Refining a Minibinder Against a Planctomycetota Protein

The target is a putative restriction endonuclease domain-containing protein from Planctomycetota, possibly just one domain of it. All structures and binding changes described here are computational predictions, not observations.

Target sequence: MSTAHAITTAAQLLQVSTSERCELLRGELICMNAAGFEHGRIVSRINARLQFFVEEQQLGVTTGAETGFFIEENPDTVRAPDGGFVRQHRLPSEPVRGYFRGAPDLAVEVISPEDRANEVLAKVHMWLDSGCRSVWTVDPKTQTITIHNDKHRSITLEAGQTLDGGDVLPGFLLPVADIFRLS

Starting design: DYDYYYATDDFVLEAYRVNDSDDEEDFEEFVRETLELIREDPDNPSYILAKFTYINDDGDVFEARLIPR

Modelled complex:
Amino acid sequence: MSTAHAITTAAQLLQVSTSERCELLRGELICMNAAGFEHGRIVSRINARLQFFVEEQQLGVTTGAETGFFIEENPDTVRAPDGGFVRQHRLPSEPVRGYFRGAPDLAVEVISPEDRANEVLAKVHMWLDSGCRSVWTVDPKTQTITIHNDKHRSITLEAGQTLDGGDVLPGFLLPVADIFRLS
Amino acid sequence: DYDYYYATDDFVLEAYRVNDSDDEEDFEEFVRETLELIREDPDNPSYILAKFTYINDDGDVFEARLIPR
Repeated sequence: MSTAHAITTAAQLLQVSTSERCELLRGELICMNAAGFEHGRIVSRINARLQFFVEEQQLGVTTGAETGFFIEENPDTVRAPDGGFVRQHRLPSEPVRGYFRGAPDLAVEVISPEDRANEVLAKVHMWLDSGCRSVWTVDPKTQTITIHNDKHRSITLEAGQTLDGGDVLPGFLLPVADIFRLS
Repeated sequence: DYDYYYATDDFVLEAYRVNDSDDEEDFEEFVRETLELIREDPDNPSYILAKFTYINDDGDVFEARLIPR
């Protein structure tokens, strides 16, 4: 509330001890409740498929939900996608301290029931403007995945179709139904 | 119903304006670019029965669907 105005930078955000998921958008602290079960289940499944493939092909690293990426400075923006992938050549030889500076090569965003279409698109545009090469939005309501490789064009896949990782994840294939199955 | 129909022996492309756009040039470009994308990688599983979407700077929305024959 009024006393929380002190958190405006990535360094301050990194040191915060809270049970909430918090991000920074141009110096403004944004905190959210814990994700719902279905959101978490879908995030876990897609990230497992990504992690297995990325590790086996030695393409880089994946990150789960709540991993902050430091994408703008002064004022600071730190955003946490539901899944992230960073190509191997962008990784330092030492472990990263704090947030990775820069956008991931791939960001995955699983749509929550509270999200409006314009808010989802704005998030996609933010990732792309920050240097993200591909953004996947996952819609549990319609059981679709949409691939955004630029701000104007997208490809939407339904549960009976297969996602191809394209240039960002060469050789990656994901039957869309696999991430929405209850079992 | 579609606003543009293109058929070959291998596939059908159906395209349409989602909102009431009068930008014929952008719609034609969208169709042309979609066909070029498909021709460069015709076996891409992300294209088969997928919905291709384009949103221009004015907020016009165009869609297309590739249907194998």

The 69-residue binder lays its third strand alongside a target strand. Its Lys51, Thr53 and Ile55 form backbone hydrogen bonds with the target's Thr156, Ser154 and His152, while its Phe52 and Tyr54 rest against the same stretch. The binder's first helix reaches the target's Arg153, and its second lies by Ile155, Leu157, Gln161, Thr162 and Asp164. This design is our initial lead, and every change is made to the binder.

1. The first mutant combines L49V, D57N and R65M. Leu49, in the second helix, hydrogen-bonds through its backbone to the target's Gln161. Asp57, in a loop, grazes the target's His152, and Arg65, in the fourth strand, forms a salt bridge with its Glu158. In the model, the combination appears to compromise binding. Val49 keeps the backbone bond and Asn57 hydrogen-bonds to His152, but neutral Met65 loses the charge pair. That loss may contribute, though it is not tested alone.

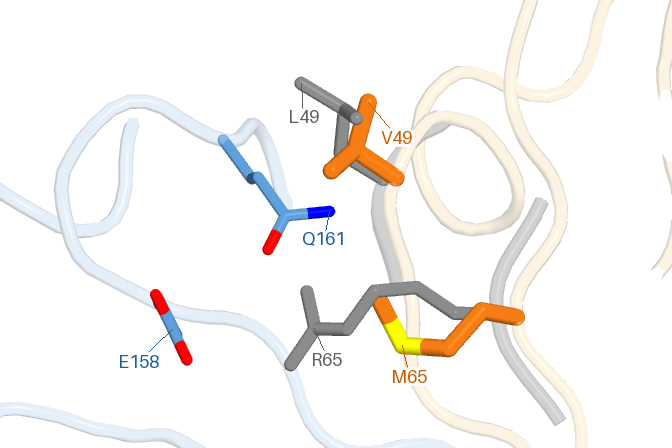
L49V and R65M near the target's Glu158 and Gln161, with old side chains in gray, new ones in orange and target residues in blue. Only one of the repeated predictions is pictured each time, with dashes for its possible hydrogen bonds; the text goes by what most predictions agree on, which may be fewer bonds.

2. Y54F removes the hydroxyl from Tyr54, which rests against the target's His152 and Arg153. The mutant is predicted to bind about as well as the current lead, which we keep. Phe54 touches the same residues, suggesting that the hydroxyl adds little.

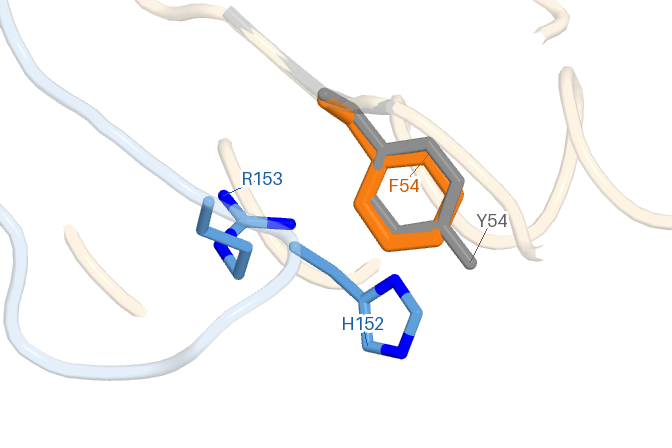
Y54F beside the target's His152 and Arg153.

3. Next come F27L, T34A and L66I. Thr34, in the first helix, hydrogen-bonds to the target's Arg153, while Phe27 in that helix and Leu66 in the fourth strand have no lasting hold on the target. If we introduce these changes, we can expect looser binding. The model cannot place this mutant reliably. Alanine lacks threonine's hydroxyl, but the other changes could equally disturb the binder's own packing.

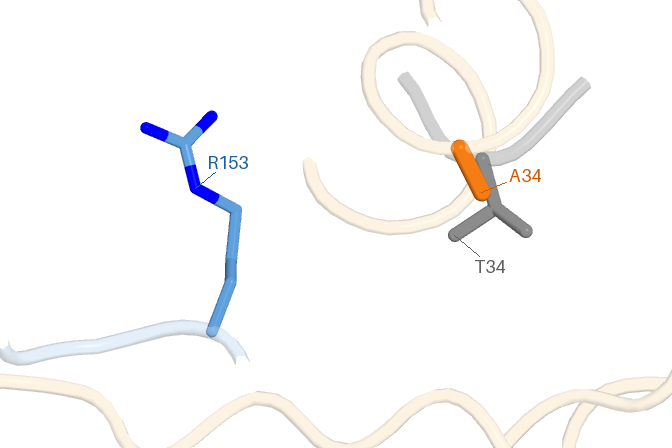
T34A near the target's Arg153.

4. Y54K replaces the ring that lies against the target's His152 and Arg153 with a flexible, positive chain. Computationally, it appears to weaken binding. Lys54 still touches both residues; elsewhere, the binder's Thr34 loses its bond to Arg153 and its Ser46 gains one to the target's Thr162. Lysine probably offers a poorer surface than a flat ring, and its charge may repel the arginine.

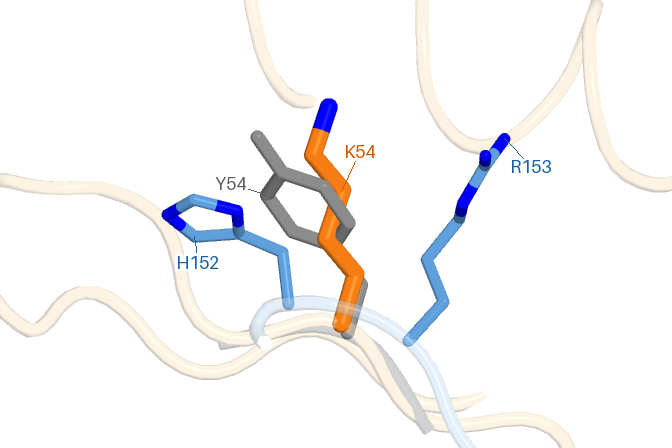
Y54K beside the target's His152 and Arg153.

5. L49H, A50V and K51G alter the approach to the third strand. Leu49 bonds to the target's Gln161, loop residue Ala50 brushes its Ile155, Thr156, Leu157 and Gln161, and Lys51 pairs with and leans on its Thr156. This mutant is predicted to bind far less avidly than the current lead. No dependable binding position emerges. Branched valine might crowd the junction, or glycine might loosen the strand, but we cannot separate the effects.

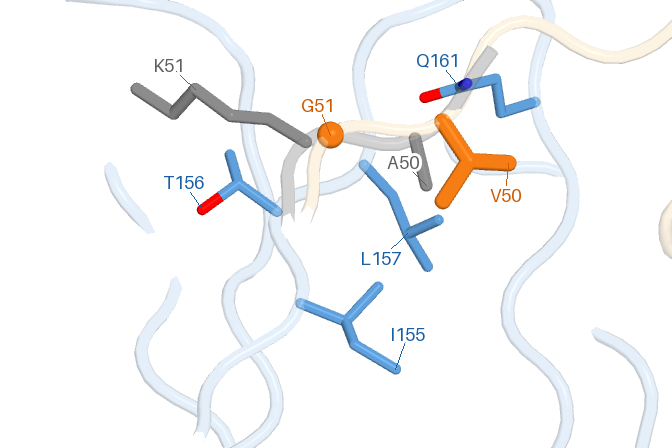
A50V and K51G near the target's Ile155, Thr156, Leu157 and Gln161.

6. The next changes are F52H, N56Q and D57T. Phe52 sits against the target's Ile155, while Asn56, in the third strand, and Asp57 only skim its His152. With these, the model expects much looser binding. The arrangement of the complex becomes uncertain. Polar histidine is plausibly a poor partner for greasy isoleucine, although the other changes may share responsibility.

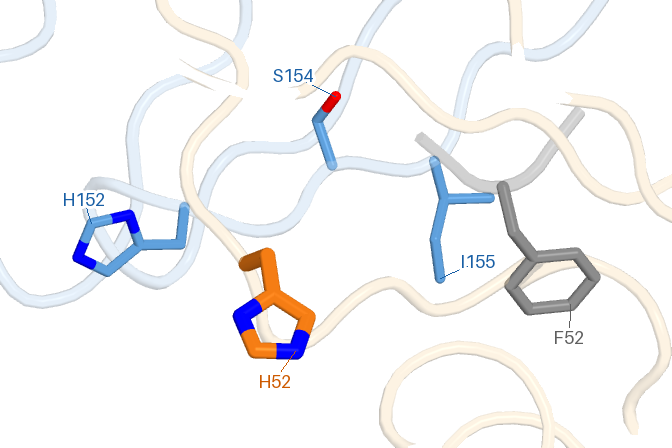
F52H, with the mutant laid onto the earlier design's pose, near the target's His152, Ser154 and Ile155.

7. Now we try P45R, Y54R and N56Q. Pro45, in the second helix, nestles against the target's Thr162 and Asp164; Tyr54 covers its His152 and Arg153; and Asn56 lightly meets His152. In the prediction, the set appears to compromise binding severely. No trustworthy complex results. Placing arginine beside Arg153 could repeat the charge problem suspected for lysine, but the loss of proline is also a candidate.

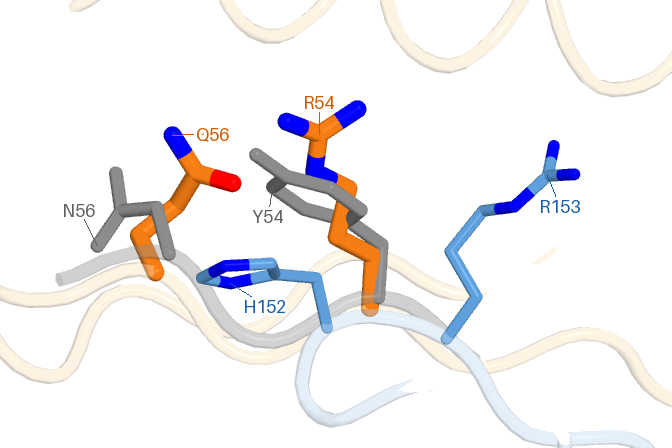
Y54R and N56Q near the target's His152 and Arg153.

8. F30L shrinks Phe30, a first-helix residue that just reaches the target's Arg153. The model suggests this mutant should bind less avidly than the current lead. Leu30 makes no consistent contact, and Thr34 again loses its bond to Arg153. The phenyl ring may help seat the helix, although its slight target contact explains little.

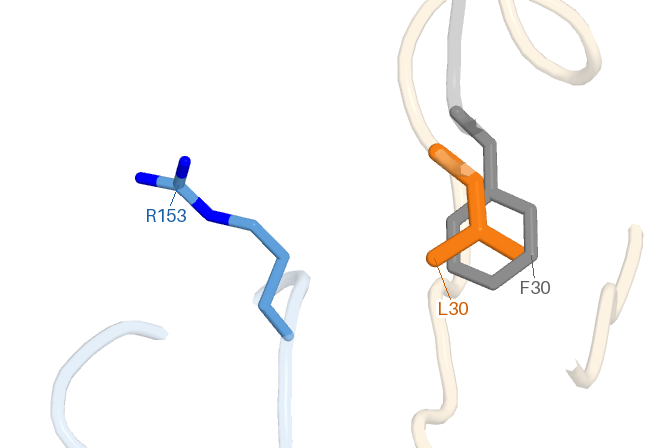
F30L near the target's Arg153.

9. Y54I puts a branched hydrocarbon in place of the ring against the target's His152 and Arg153. If we introduce it, the predicted result is much looser binding. The binder finds no convincing placement. Since phenylalanine is tolerated while lysine and isoleucine are not, this position seems to need a flat aromatic face, and hydrophobicity alone is insufficient.

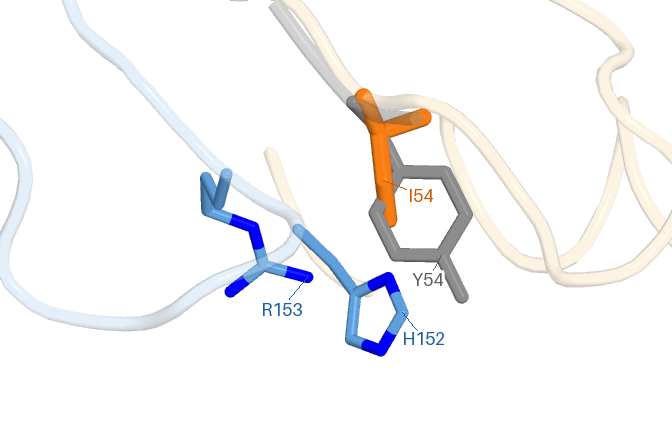
Y54I beside the target's His152 and Arg153.

10. A50P, K51E and F52I change Ala50, which brushes the target around Leu157, Lys51, which pairs with its Thr156, and Phe52, which contacts its Ile155. As modelled, they appear to damage binding greatly. The mutant cannot be positioned with confidence. Proline restricts the backbone, glutamate reverses a charge and isoleucine removes a ring; any of these might upset the strand pairing.

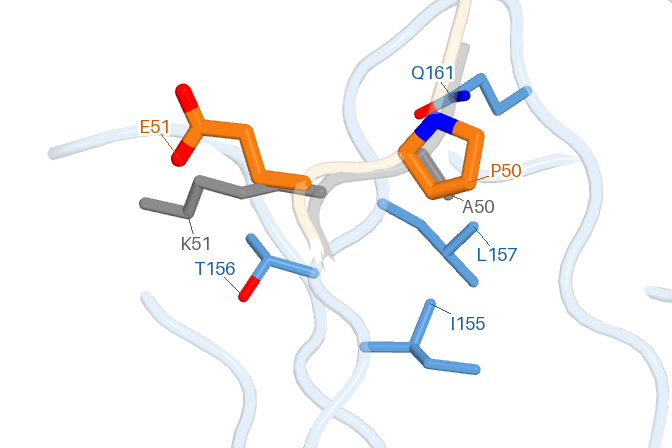
K51E and A50P near the target's Ile155, Thr156, Leu157 and Gln161.

11. F30Y adds a hydroxyl to Phe30, at the fringe of the target's Arg153. This mutant is expected to bind less avidly than the current lead. Tyr30 still grazes Arg153, and as with leucine, Thr34 loses its hydrogen bond while Ser46 gains one to the target's Thr162. Both results suggest a position fitted to phenylalanine's shape, perhaps through packing within the binder.

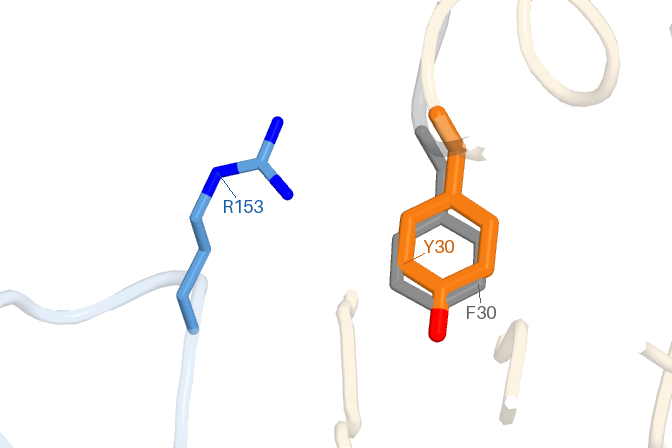
F30Y near the target's Arg153.

12. L49G removes the side chain of Leu49, whose link to the target's Gln161 runs through its backbone. If we introduce it, the model predicts much tighter binding, and this mutant becomes the current lead. Gly49 retains that link. The contacts do not explain the gain, but glycine may relieve crowding or let the backbone settle more comfortably, which would fit the earlier mutants carrying valine or histidine here. Thr34's bond to the target's Arg153 disappears, so its loss alone is unlikely to explain the earlier setbacks.

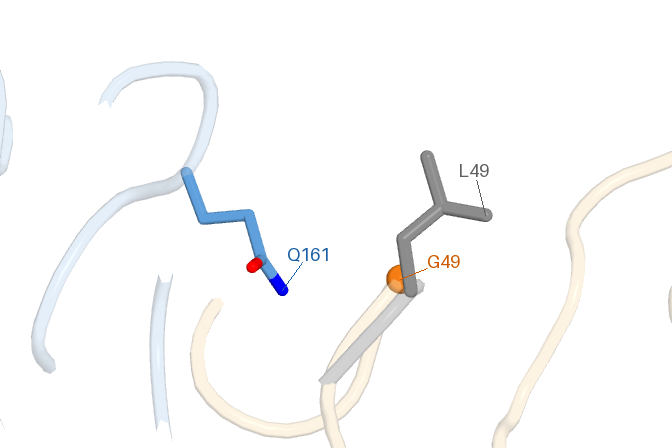
L49G beside the target's Gln161.

13. On the new lead, P45K replaces the proline lying against the target's Thr162 and Asp164. In the calculation, it appears to compromise binding. Lys45 makes no sustained contact, despite Asp164's opposite charge. The binder's Asn44 and Ser46 also let go of Asp164, and Ser46 leaves the target's Leu157. Proline's rigid ring probably holds this segment in place, consistent with the earlier mutant containing P45R.

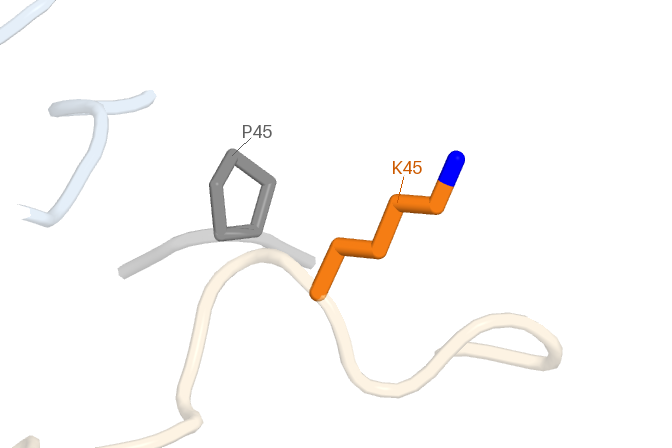
P45K, with the old binder laid onto the new pose and no target residue close enough to be drawn.

14. This mutant combines Y6P, A50G and Y54F. Tyr6, in the first strand, has no stable target contact; Ala50 skims the target's Ile155, Thr156, Leu157 and Gln161; and Tyr54 lies against its His152 and Arg153. The mutant is predicted to bind more avidly than the current lead, and takes its place. Pro6 stays clear of the target, while Gly50 and Phe54 keep their predecessors' contacts. The binder's Pro45 now reaches the target's Leu173, though Ile48 loses its backbone bond to Gln161 and Lys51 stops leaning on Thr156. Y54F alone was about neutral on the starting design, so the other changes may matter more, but neither is isolated.

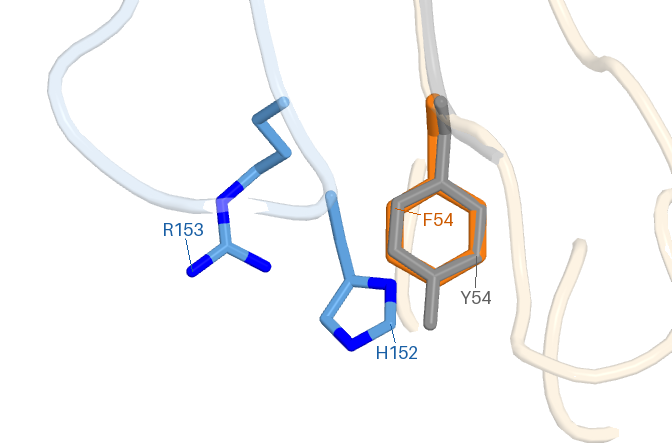
Y54F beside the target's His152 and Arg153.

15. Here we make E33Q, S46Q and I55L. Glu33, in the first helix, forms a salt bridge with the target's Arg153. Ser46 touches the target's Leu157 and hydrogen-bonds to the backbone of its Asp164, and Ile55 pairs with its His152. With these changes, we can expect much looser binding. Gln33 keeps only a hydrogen bond to Arg153, and Leu55 preserves the pairing. Gln46 spreads onto the target's Ile147 and Ile155, while Pro45 loses Asp164 and Leu173. The missing charge or the bulkier residue 46 could be responsible; touching more of the target need not improve the fit.

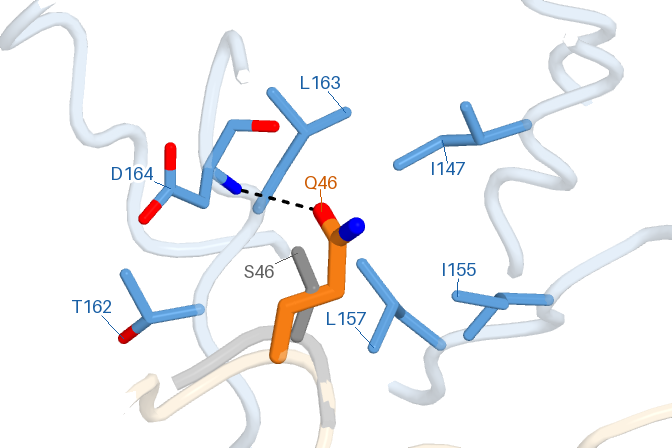
S46Q among the target's Ile147, Ile155, Leu157, Thr162, Leu163 and Asp164.

The best design is mutant 14, which carries Y6P, L49G, A50G and Y54F. Its interface is modelled with confidence, and it is predicted to bind far better than the starting design.

Final design: DYDYYPATDDFVLEAYRVNDSDDEEDFEEFVRETLELIREDPDNPSYIGGKFTFINDDGDVFEARLIPR

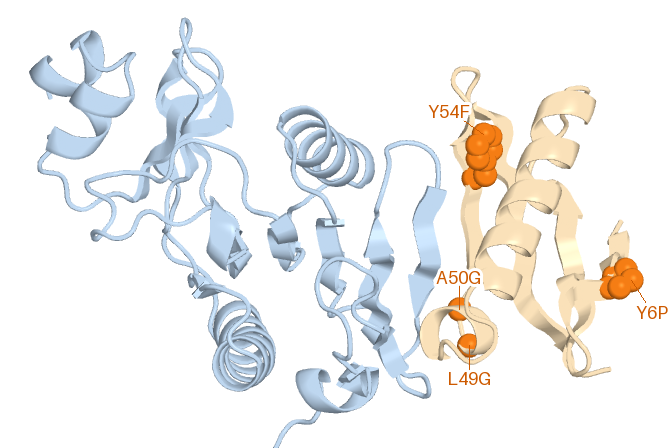
The final complex, with the target in pale blue, the binder in pale orange and side chains that differ from the start as orange spheres.

For this target, the predictions favor a binder strand whose positions 51, 53 and 55 pair with the backbone of the target's Thr156, Ser154 and His152. They favor phenylalanine or tyrosine at binder position 54, glycine at 49, proline at 45 and phenylalanine at 30. Evidence from combined changes also supports, less firmly, keeping the binder's Phe52 against the target's Ile155, acidic Glu33 against Arg153, small Ser46 beside Asp164 and a minimal residue at 50. The predictions argue against positive or branched side chains at 54, lysine at 45 and, more tentatively, added bulk where the second helix leads into the pairing strand.